# Editing a minibinder against a TetR-type regulator domain

Target, the C-terminal Firmicutes-type domain-containing TetR transcriptional regulator from Hornefia: MADLCRQTIFCDLASTLQDNTGYDQWVDGFRSILYYGRANRKMFFHIFFSDYRSSLMTALDEYSHNIIRKAIRRCADDSRISVSSETINFMSDFYYFVFIGVIRQDISTRFSSDPEQILAGCQVTMESSIQKSLMKFAAAGK

Starting binder, 86 residues: HLEEYSIDELTPELVEELAADESINELLIEINGEIYPVELTRLEDAIELVGETESGDHVYVEVKNGTLEFDVWDKKGNKLEKRVKN

The two are predicted to dock like this:
């Protein structure tokens, strides 16, 4: 029973990603996570309080990390900035920890915040920092 | 110091009254002799009470449109109880 519920949530998130993959914005992927929990509150909390909490959180972690890494890679490619794979890995992990922290805090408040306000704050904070950081790493030969 | 209510005492009206007091964010719910510490969350069109015991049983209470619904589940995903109150 709980495995079926977990599989349903994962499939729904994966399907939403597929629908939004043509946009280079990590924002769309993040919006999908925030809205999914709000649209499926009861099922989400039943899984969250079950033995399958760790499986749910692992899936959210993997999804978030994939979105962020793609966003950083695309920013570097579009800007024609060359950096080492070590730099890409560091930046991906750095921003991933921020996103998962925001997601975990939103869960801890039972999705009580406005998801568009969360998204806008994340977008404003990060919009220029990814490209600027890539440029600085490249200038330092990293 | 947390106020305790039997699930039989909870009504939509009582939960709405509790939610109106912004200082109330936690309370205890007794269901069939089991005590559930729950957190109260105020949504745009509903009020939720969610919590679990140390054994991993958890409760989900929703008050929406004058109706109170609650479910009790164990950590294995088995529904132990479900009830709707108007």
């Amino acid at each position: 029973m709980a495995d079926l519920c977990r599989q349903t949530i994962f499939c729904d998130l994966a399907s939403t990603l597929q629908d939004n993959t043509g946009y280079d914005q990590w924002v769309d992927g993040f919006r999908s996570i925030l809205y999914y929990g709000r649209a499926n509150r009861k099922m989400f909390f039943h899984i969250f309080f079950s033995d399958y909490r760790s499986s749910l959180m692992t899936a959210l972690d993997e999804y978030s990390h994939n979105i962020i890494r793609k966003a950083i890679r695309r920013c570097a490619d579009d800007s024609r900035i060359s950096v080492s794979s070590e730099t890409i890995n560091f930046m991906s992990d750095f921003y991933y920890f921020v996103f998962i922290g925001v997601i975990r805090q939103d869960i801890s408040t039972r999705f009580s915040s406005d998801p568009e306000q969360i998204l806008a704050g994340c977008q404003v904070t990060m919009e220029s920092s990814i490209q600027k950081s890539l440029m600085k790493f490249a200038a330092a030969g990293k | 110091h947390l106020e305790e209510y039997s699930i039989d005492e909870l009504t939509p009206e009582l939960v709405e009254e509790l939610a109106a007091d912004e200082s109330i964010n936690e309370l205890l719910i007794e269901i069939n002799g089991e005590i559930y510490p729950v957190e109260l969350t105020r949504l745009e069109d509903a009020i939720e009470l969610v919590g679990e015991t140390e054994s991993g049983d958890h409760v989900y209470v929703e008050v929406k449109n004058g109706t109170l619904e609650f479910d009790v589940w164990d950590k294995k995903g088995n529904k132990l109880e479900k009830r709707v109150k108007n």

The site centered on the target's helical stretch from Arg41 to Phe49, flanked by Asp51 and Arg110 in loops. The binder's strands presented acids to the target's positive charges, and nonpolar and aromatic side chains to its Phe45, His46 and Phe49. All structures and outcomes here were predicted computationally, and none was tested by experiment.

Each round edited the best binder so far, called the incumbent.

## Round 1: E39D + E48S + G77R + K82R

Binder Glu39 and Glu48 formed salt bridges with target Arg110 and Arg41, respectively. Binder Gly77 had no steady contact, and Lys82 lay near target Lys42.

The predicted interface after these edits was far less stable, and the starting design stayed. No reliable pose emerged. The shorter Asp39 may have fallen short of its partner, while Ser48 offered little to pack against the target.

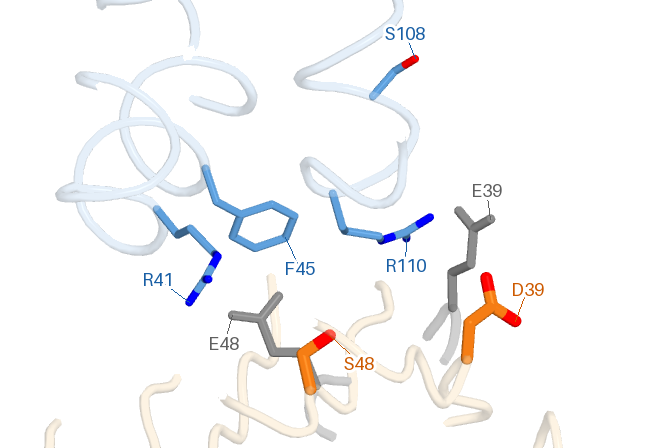
E39D and E48S near target Arg41 and Arg110, with old side chains gray, new ones orange and target residues blue. The close-ups each come from a single predicted structure, whose polar contacts are dashed; the text follows the consensus of the predictions, so the two can differ.

## Round 2: E52K + K64E

Binder Glu52 rested against target Phe49, while Lys64 had no lasting contact.

With both charges reversed, the binder appeared to underperform the incumbent in the prediction, and the pair was dropped. Its placement was uncertain, and the earlier contacts did not explain the loss.

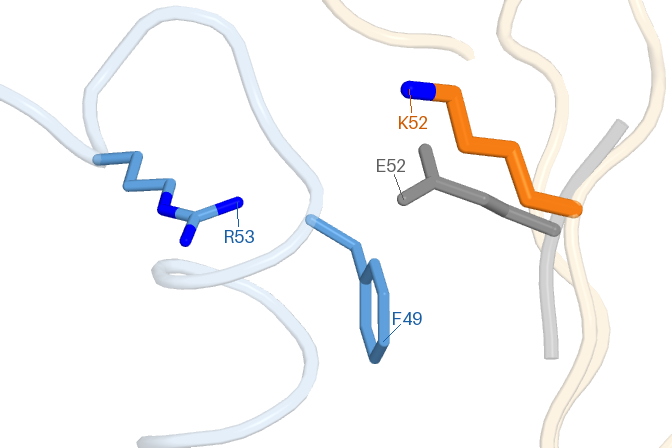
E52K beside target Phe49 and Arg53.

## Round 3: Y60N + E69F

Binder Tyr60 lay against target Lys42 and Phe45, and Glu69 grazed that same lysine.

Once these edits were made, the modelled interaction was severely undermined, and neither was kept. Without a dependable pose, one could only infer that the small, polar asparagine failed to replace the ring's broad packing surface.

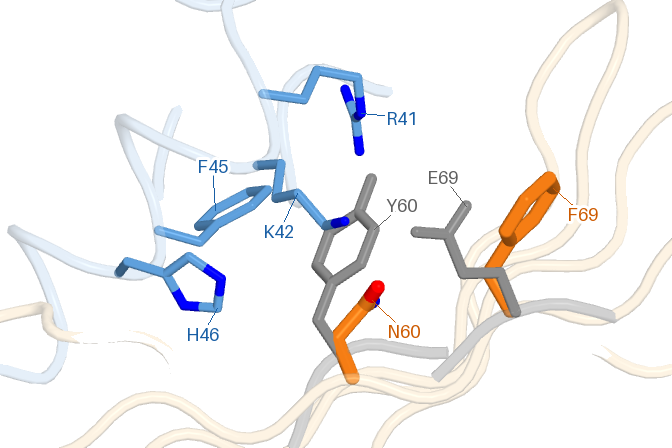
Y60N and E69F, overlaid on the earlier pose, near target Lys42 and Phe45.

## Round 4: L43V + E48R + H58G + E69D

Binder Leu43 and Glu48 contacted target Arg41, and Glu69 brushed target Lys42. Binder His58 hydrogen-bonded to target His46 and packed against it and Phe49.

The computed interface was much less stable, with no trustworthy pose, so the incumbent stood. Arg48 may have repelled the target's arginine, and Gly58 removed an entire interface side chain.

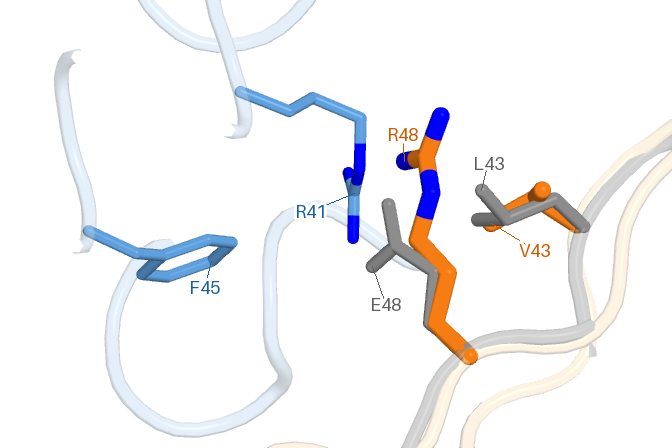
E48R and L43V, overlaid on the earlier pose, near target Arg41 and Phe45.

## Round 5: V50I + G77M

Binder Val50 touched target Phe49, and Gly77 sat in a loop without a steady partner.

With these edits in place, the binder was predicted to outbind the incumbent, and it took over. Ile50 reached target Phe45 as well as Phe49, while Met77 settled against target His46, Ile47, Ser50 and Tyr52. Binder Asp71 gained packing on target Lys42, though Tyr60 lost its contact with target Phe45. Added nonpolar burial probably helped, but the credit could not be divided between the edits.

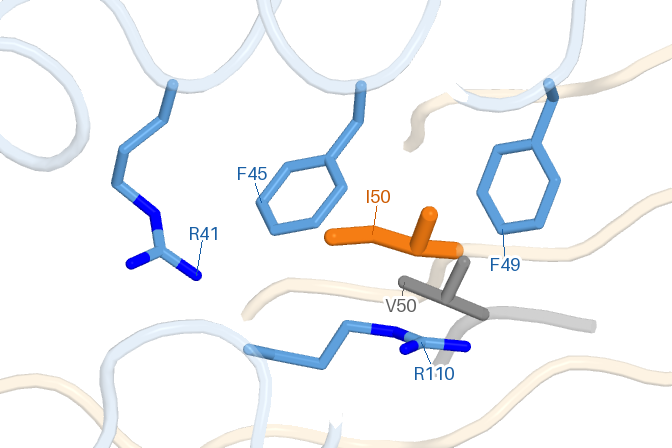
V50I beside target Phe45 and Phe49.

## Round 6: I50W + M77N

Binder Ile50 contacted target Phe45 and Phe49, and Met77 covered the patch around target Ile47.

Once both were replaced, the predicted interaction was greatly weakened, and the incumbent remained. The binder found no clear pose. Tryptophan may have been too bulky for the space, and asparagine too short and polar for the patch.

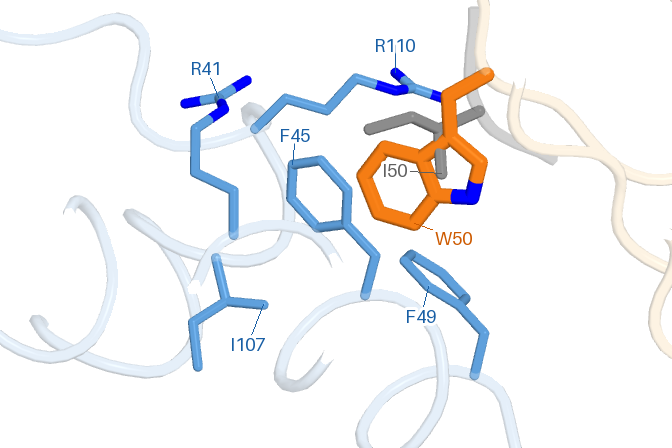
I50W among target Phe45, Phe49 and Arg110.

## Round 7: P37H + E44P + E48L + V72A

Of these binder residues, only Glu48 steadily touched the target, through packing and a salt bridge with Arg41.

The modelled interface after these edits was more stable, and all were carried forward. Leu48 still packed on target Arg41, which now formed a salt bridge with binder Asp45 and a hydrogen bond with binder Tyr60. Binder Leu43 also reached target Ser112.

Position 48 therefore did not need an acid in this setting. His37, Pro44 and Ala72 made no steady contacts, although proline may have shaped the loop carrying Asp45.

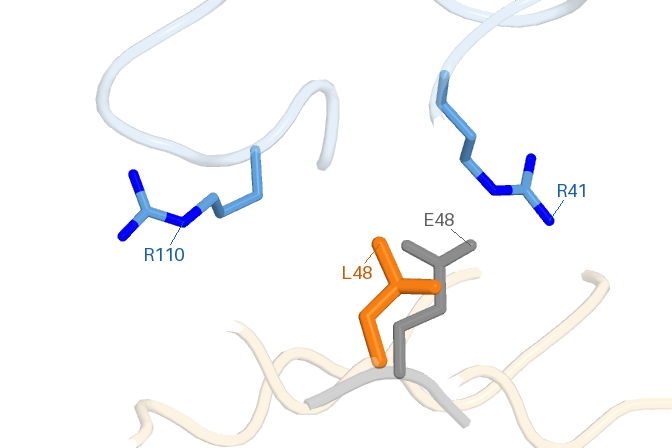
E48L near target Arg41 and Arg110.

## Round 8: L43Q + Y60W + E69Y + M77Y

Binder Leu43 touched target Arg41 and Ser112, and Tyr60 spanned target Arg41, Lys42 and Phase-adjacent Phe45. Binder Glu69 by now paired with target Lys42, and Met77 filled its patch.

With these edits in place, the binder was expected to fall far below the incumbent and was discarded. No pose was convincing. Larger rings may have crowded the site, and the tyrosine hydroxyl at 60 and the charge at 69 were both gone.

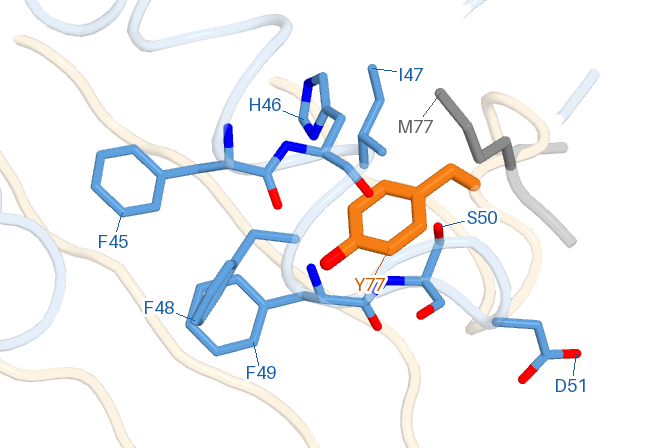
M77Y, overlaid on the earlier pose, near target His46, Ile47 and Ser50.

## Round 9: L48A + I50V + E62W + K75Y

Binder Leu48 packed on target Arg41, with which Glu62 formed a salt bridge. Binder Ile50 met the target's Phe45 and Phe49, and Lys75 held target Asp51 through packing and a backbone hydrogen bond.

Once these edits were made, the computed interaction was badly undermined, and they were set aside. No pose was reliable. Valine had served at 50 initially, so lost packing and charge pairing around target Arg41 seemed likelier causes.

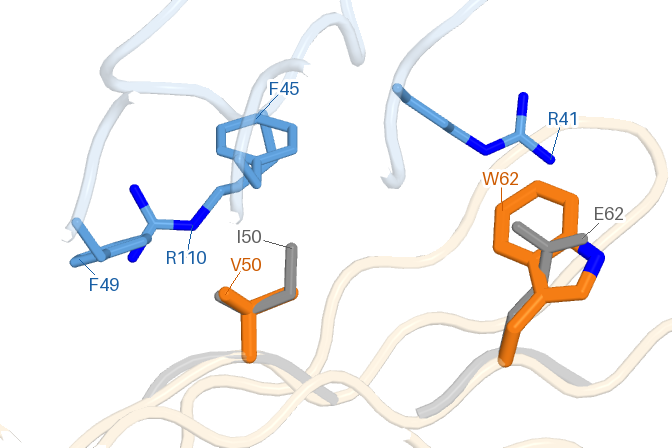
I50V and E62W, overlaid on the earlier pose, near target Arg41, Phe45 and Phe49.

## Round 10: E39N + L43I + E62K + E69K

Binder Glu39, Glu62 and Glu69 paired with target Arg110, Arg41 and Lys42, respectively. Binder Leu43 lay against target Arg41 and Ser112.

The predicted interface was far less stable and poorly defined, so the incumbent held. Replacing acids with neutral or positive groups probably clashed with this positively charged face.

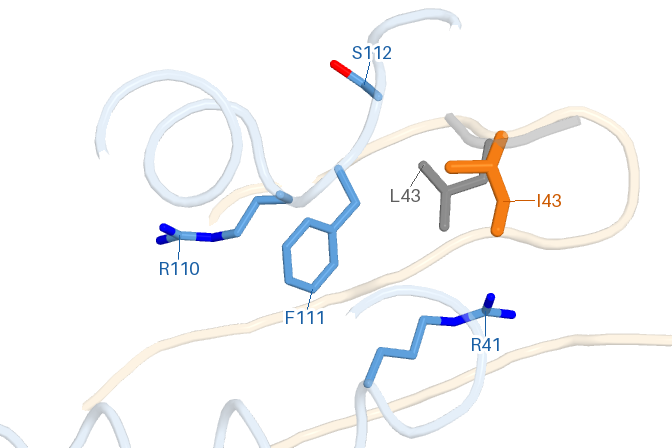
L43I, overlaid on the earlier pose, near target Arg41 and Ser112.

## Round 11: E39Y + R42H + L43F + E69R

Binder Glu39 and Glu69 bridged to target Arg110 and Lys42. Binder Arg42 skimmed target Ser112, and Leu43 packed between that serine and target Arg41.

With these edits in place, the modelled binder trailed the incumbent by a wide margin and was not kept. Its pose was unresolved. Lost salt bridges were again a plausible cause, perhaps compounded by a rigid ring at 43.

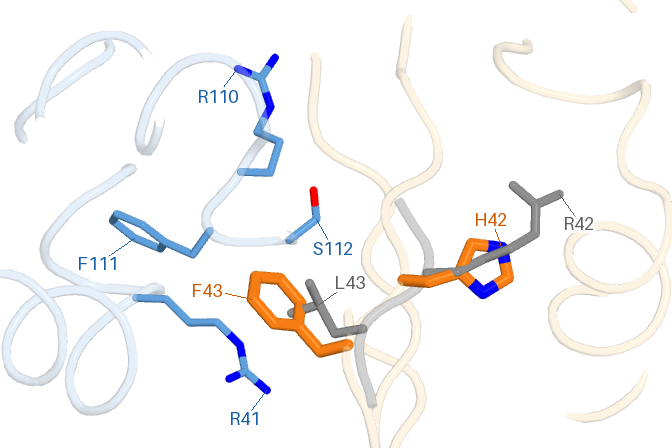
L43F and R42H, overlaid on the earlier pose, near target Arg41, Phe111 and Ser112.

## Round 12: D45E + I50L + E69N + D71S

Binder Asp45 paired with target Arg41, and both Glu69 and Asp71 with target Lys42. Binder Ile50 touched target Phe45 and Phe49.

Once these edits were made, the expected interaction was much weaker, and the incumbent stayed. No firm pose appeared. Stripping target Lys42 of its acidic partners may have mattered more than the conservative swaps.

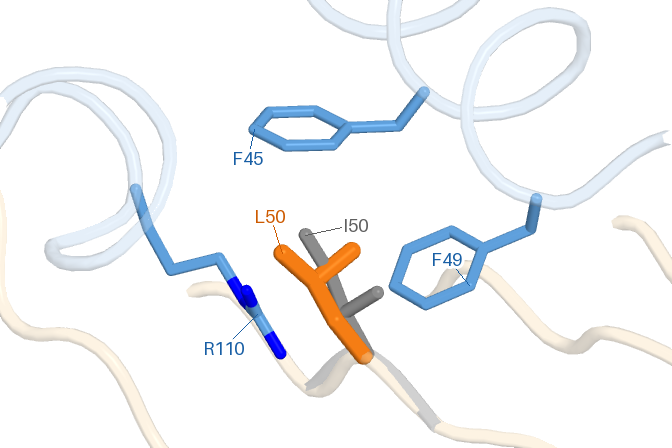
I50L, overlaid on the earlier pose, beside target Phe45 and Phe49.

## Round 13: I50L + H58N + K75W + K76M

Binder Ile50 and His58 shared target Phe49, with His58 also bonding to target His46. Binder Lys75 and Lys76 flanked target Asp51, the latter forming a salt bridge.

The computed interface was far less stable, and the variant was dropped. It could not be placed with confidence. Losing the histidine ring and the positive charges near the target's aspartate could each have contributed.

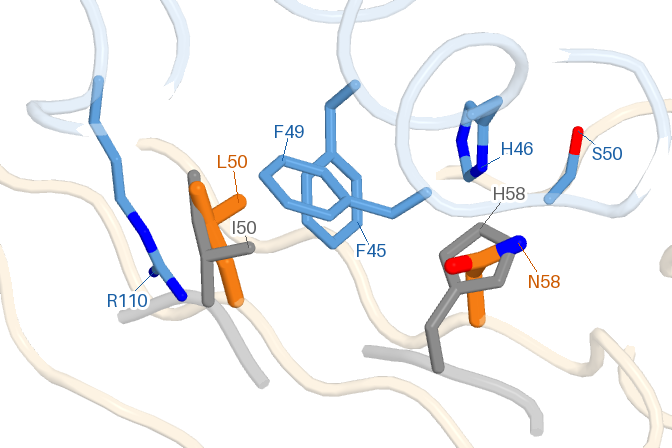
H58N and I50L near target Phe45, His46 and Phe49.

## Round 14: D45S + E62I + K75E + M77I

Binder Asp45 and Glu62 both paired with target Arg41. Binder Lys75 contacted target Asp51, and Met77 lay across target His46, Ile47, Ser50 and Tyr52.

With these edits in place, the binder was predicted to underperform the incumbent greatly, and none was retained. Its position was indeterminate. Target Arg41 lost its acidic partners, and Glu75 plausibly repelled target Asp51.

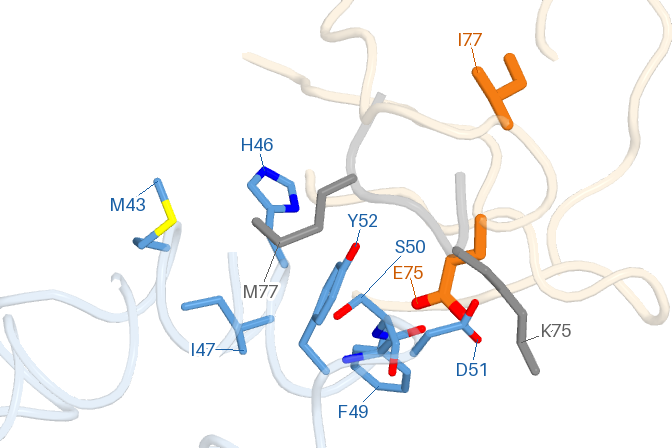
M77I and K75E, overlaid on the earlier pose, near target Ile47, Asp51 and Tyr52.

## Round 15: L43I + E62I

Binder Leu43 packed on target Arg41 and Ser112, while Glu62 offered that arginine a negative charge.

Once this pair was introduced, the modelled interaction was sharply undermined, and the incumbent remained. No credible pose formed. The lost salt bridge, the altered branching at 43, or both may have been responsible.

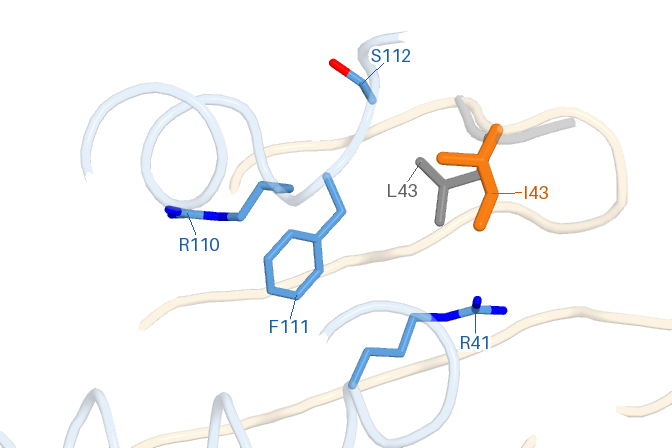
L43I, overlaid on the earlier pose, beside target Arg41, Arg110 and Ser112.

## Round 16: S6D + E52P + D57N + K85I

Binder Glu52 packed on target Phe49, while Ser6, Asp57 and Lys85 had no steady contacts.

The predicted interface after these edits was more stable, and the variant became the incumbent. Pro52 only grazed target Phe49, and the other new residues stayed out of steady contact. Binder Leu48 lost its packing on target Arg41, and Met77 its packing on target His46. The contacts did not explain the gain, which may have come from the binder's own conformation.

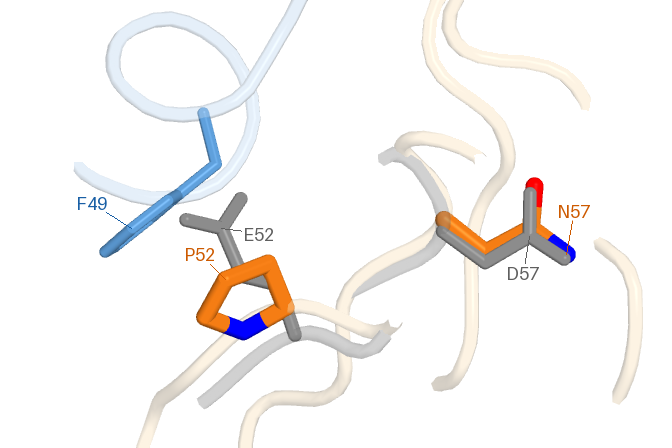
E52P and D57N near target Phe49.

## The resulting design

The best design combined the edits of rounds 5, 7 and 16: HLEEYDIDELTPELVEELAADESINELLIEINGEIYHVELTRLPDAILLIGPTESGNHVYVEVKNGTLEFDAWDKKMNKLEKRVIN

It was predicted to bind far better than the starting design, with a confidently modelled interface.

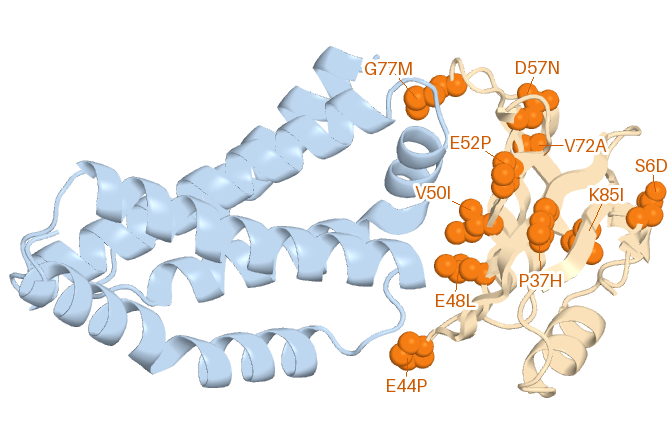
The whole final complex, target pale blue and binder pale orange, with side chains that differ from the start as orange spheres.

## What this target wants

The predictions favored acids facing the target's positive residues: binder Glu39 for Arg110, Asp45 and Glu62 for Arg41, and Asp71 for Lys42. The preference reversed at target Asp51, which was met by binder Lys75 and Lys76.

Between these charges, they favored closely fitted packing. Binder Leu43 lay on target Arg41 and Ser112, Thr41 on target Arg110, and Ile50 on target Phe45 and Phe49. Binder His58 and Tyr60 combined ring packing with hydrogen bonds to target His46 and Arg41, respectively, and Trp73 covered target Met43 and His46. A flexible, nonpolar methionine suited binder position 77, finally touching target Met1, Ile47, Ser50 and Tyr52.

The predictions disfavored variants that removed acidic partners without replacement, replaced Leu43, His58 or Tyr60, or exchanged Ile50 or Met77 for other shapes. Because edits always came in groups, these were patterns across variants, and no single edit's effect was isolated.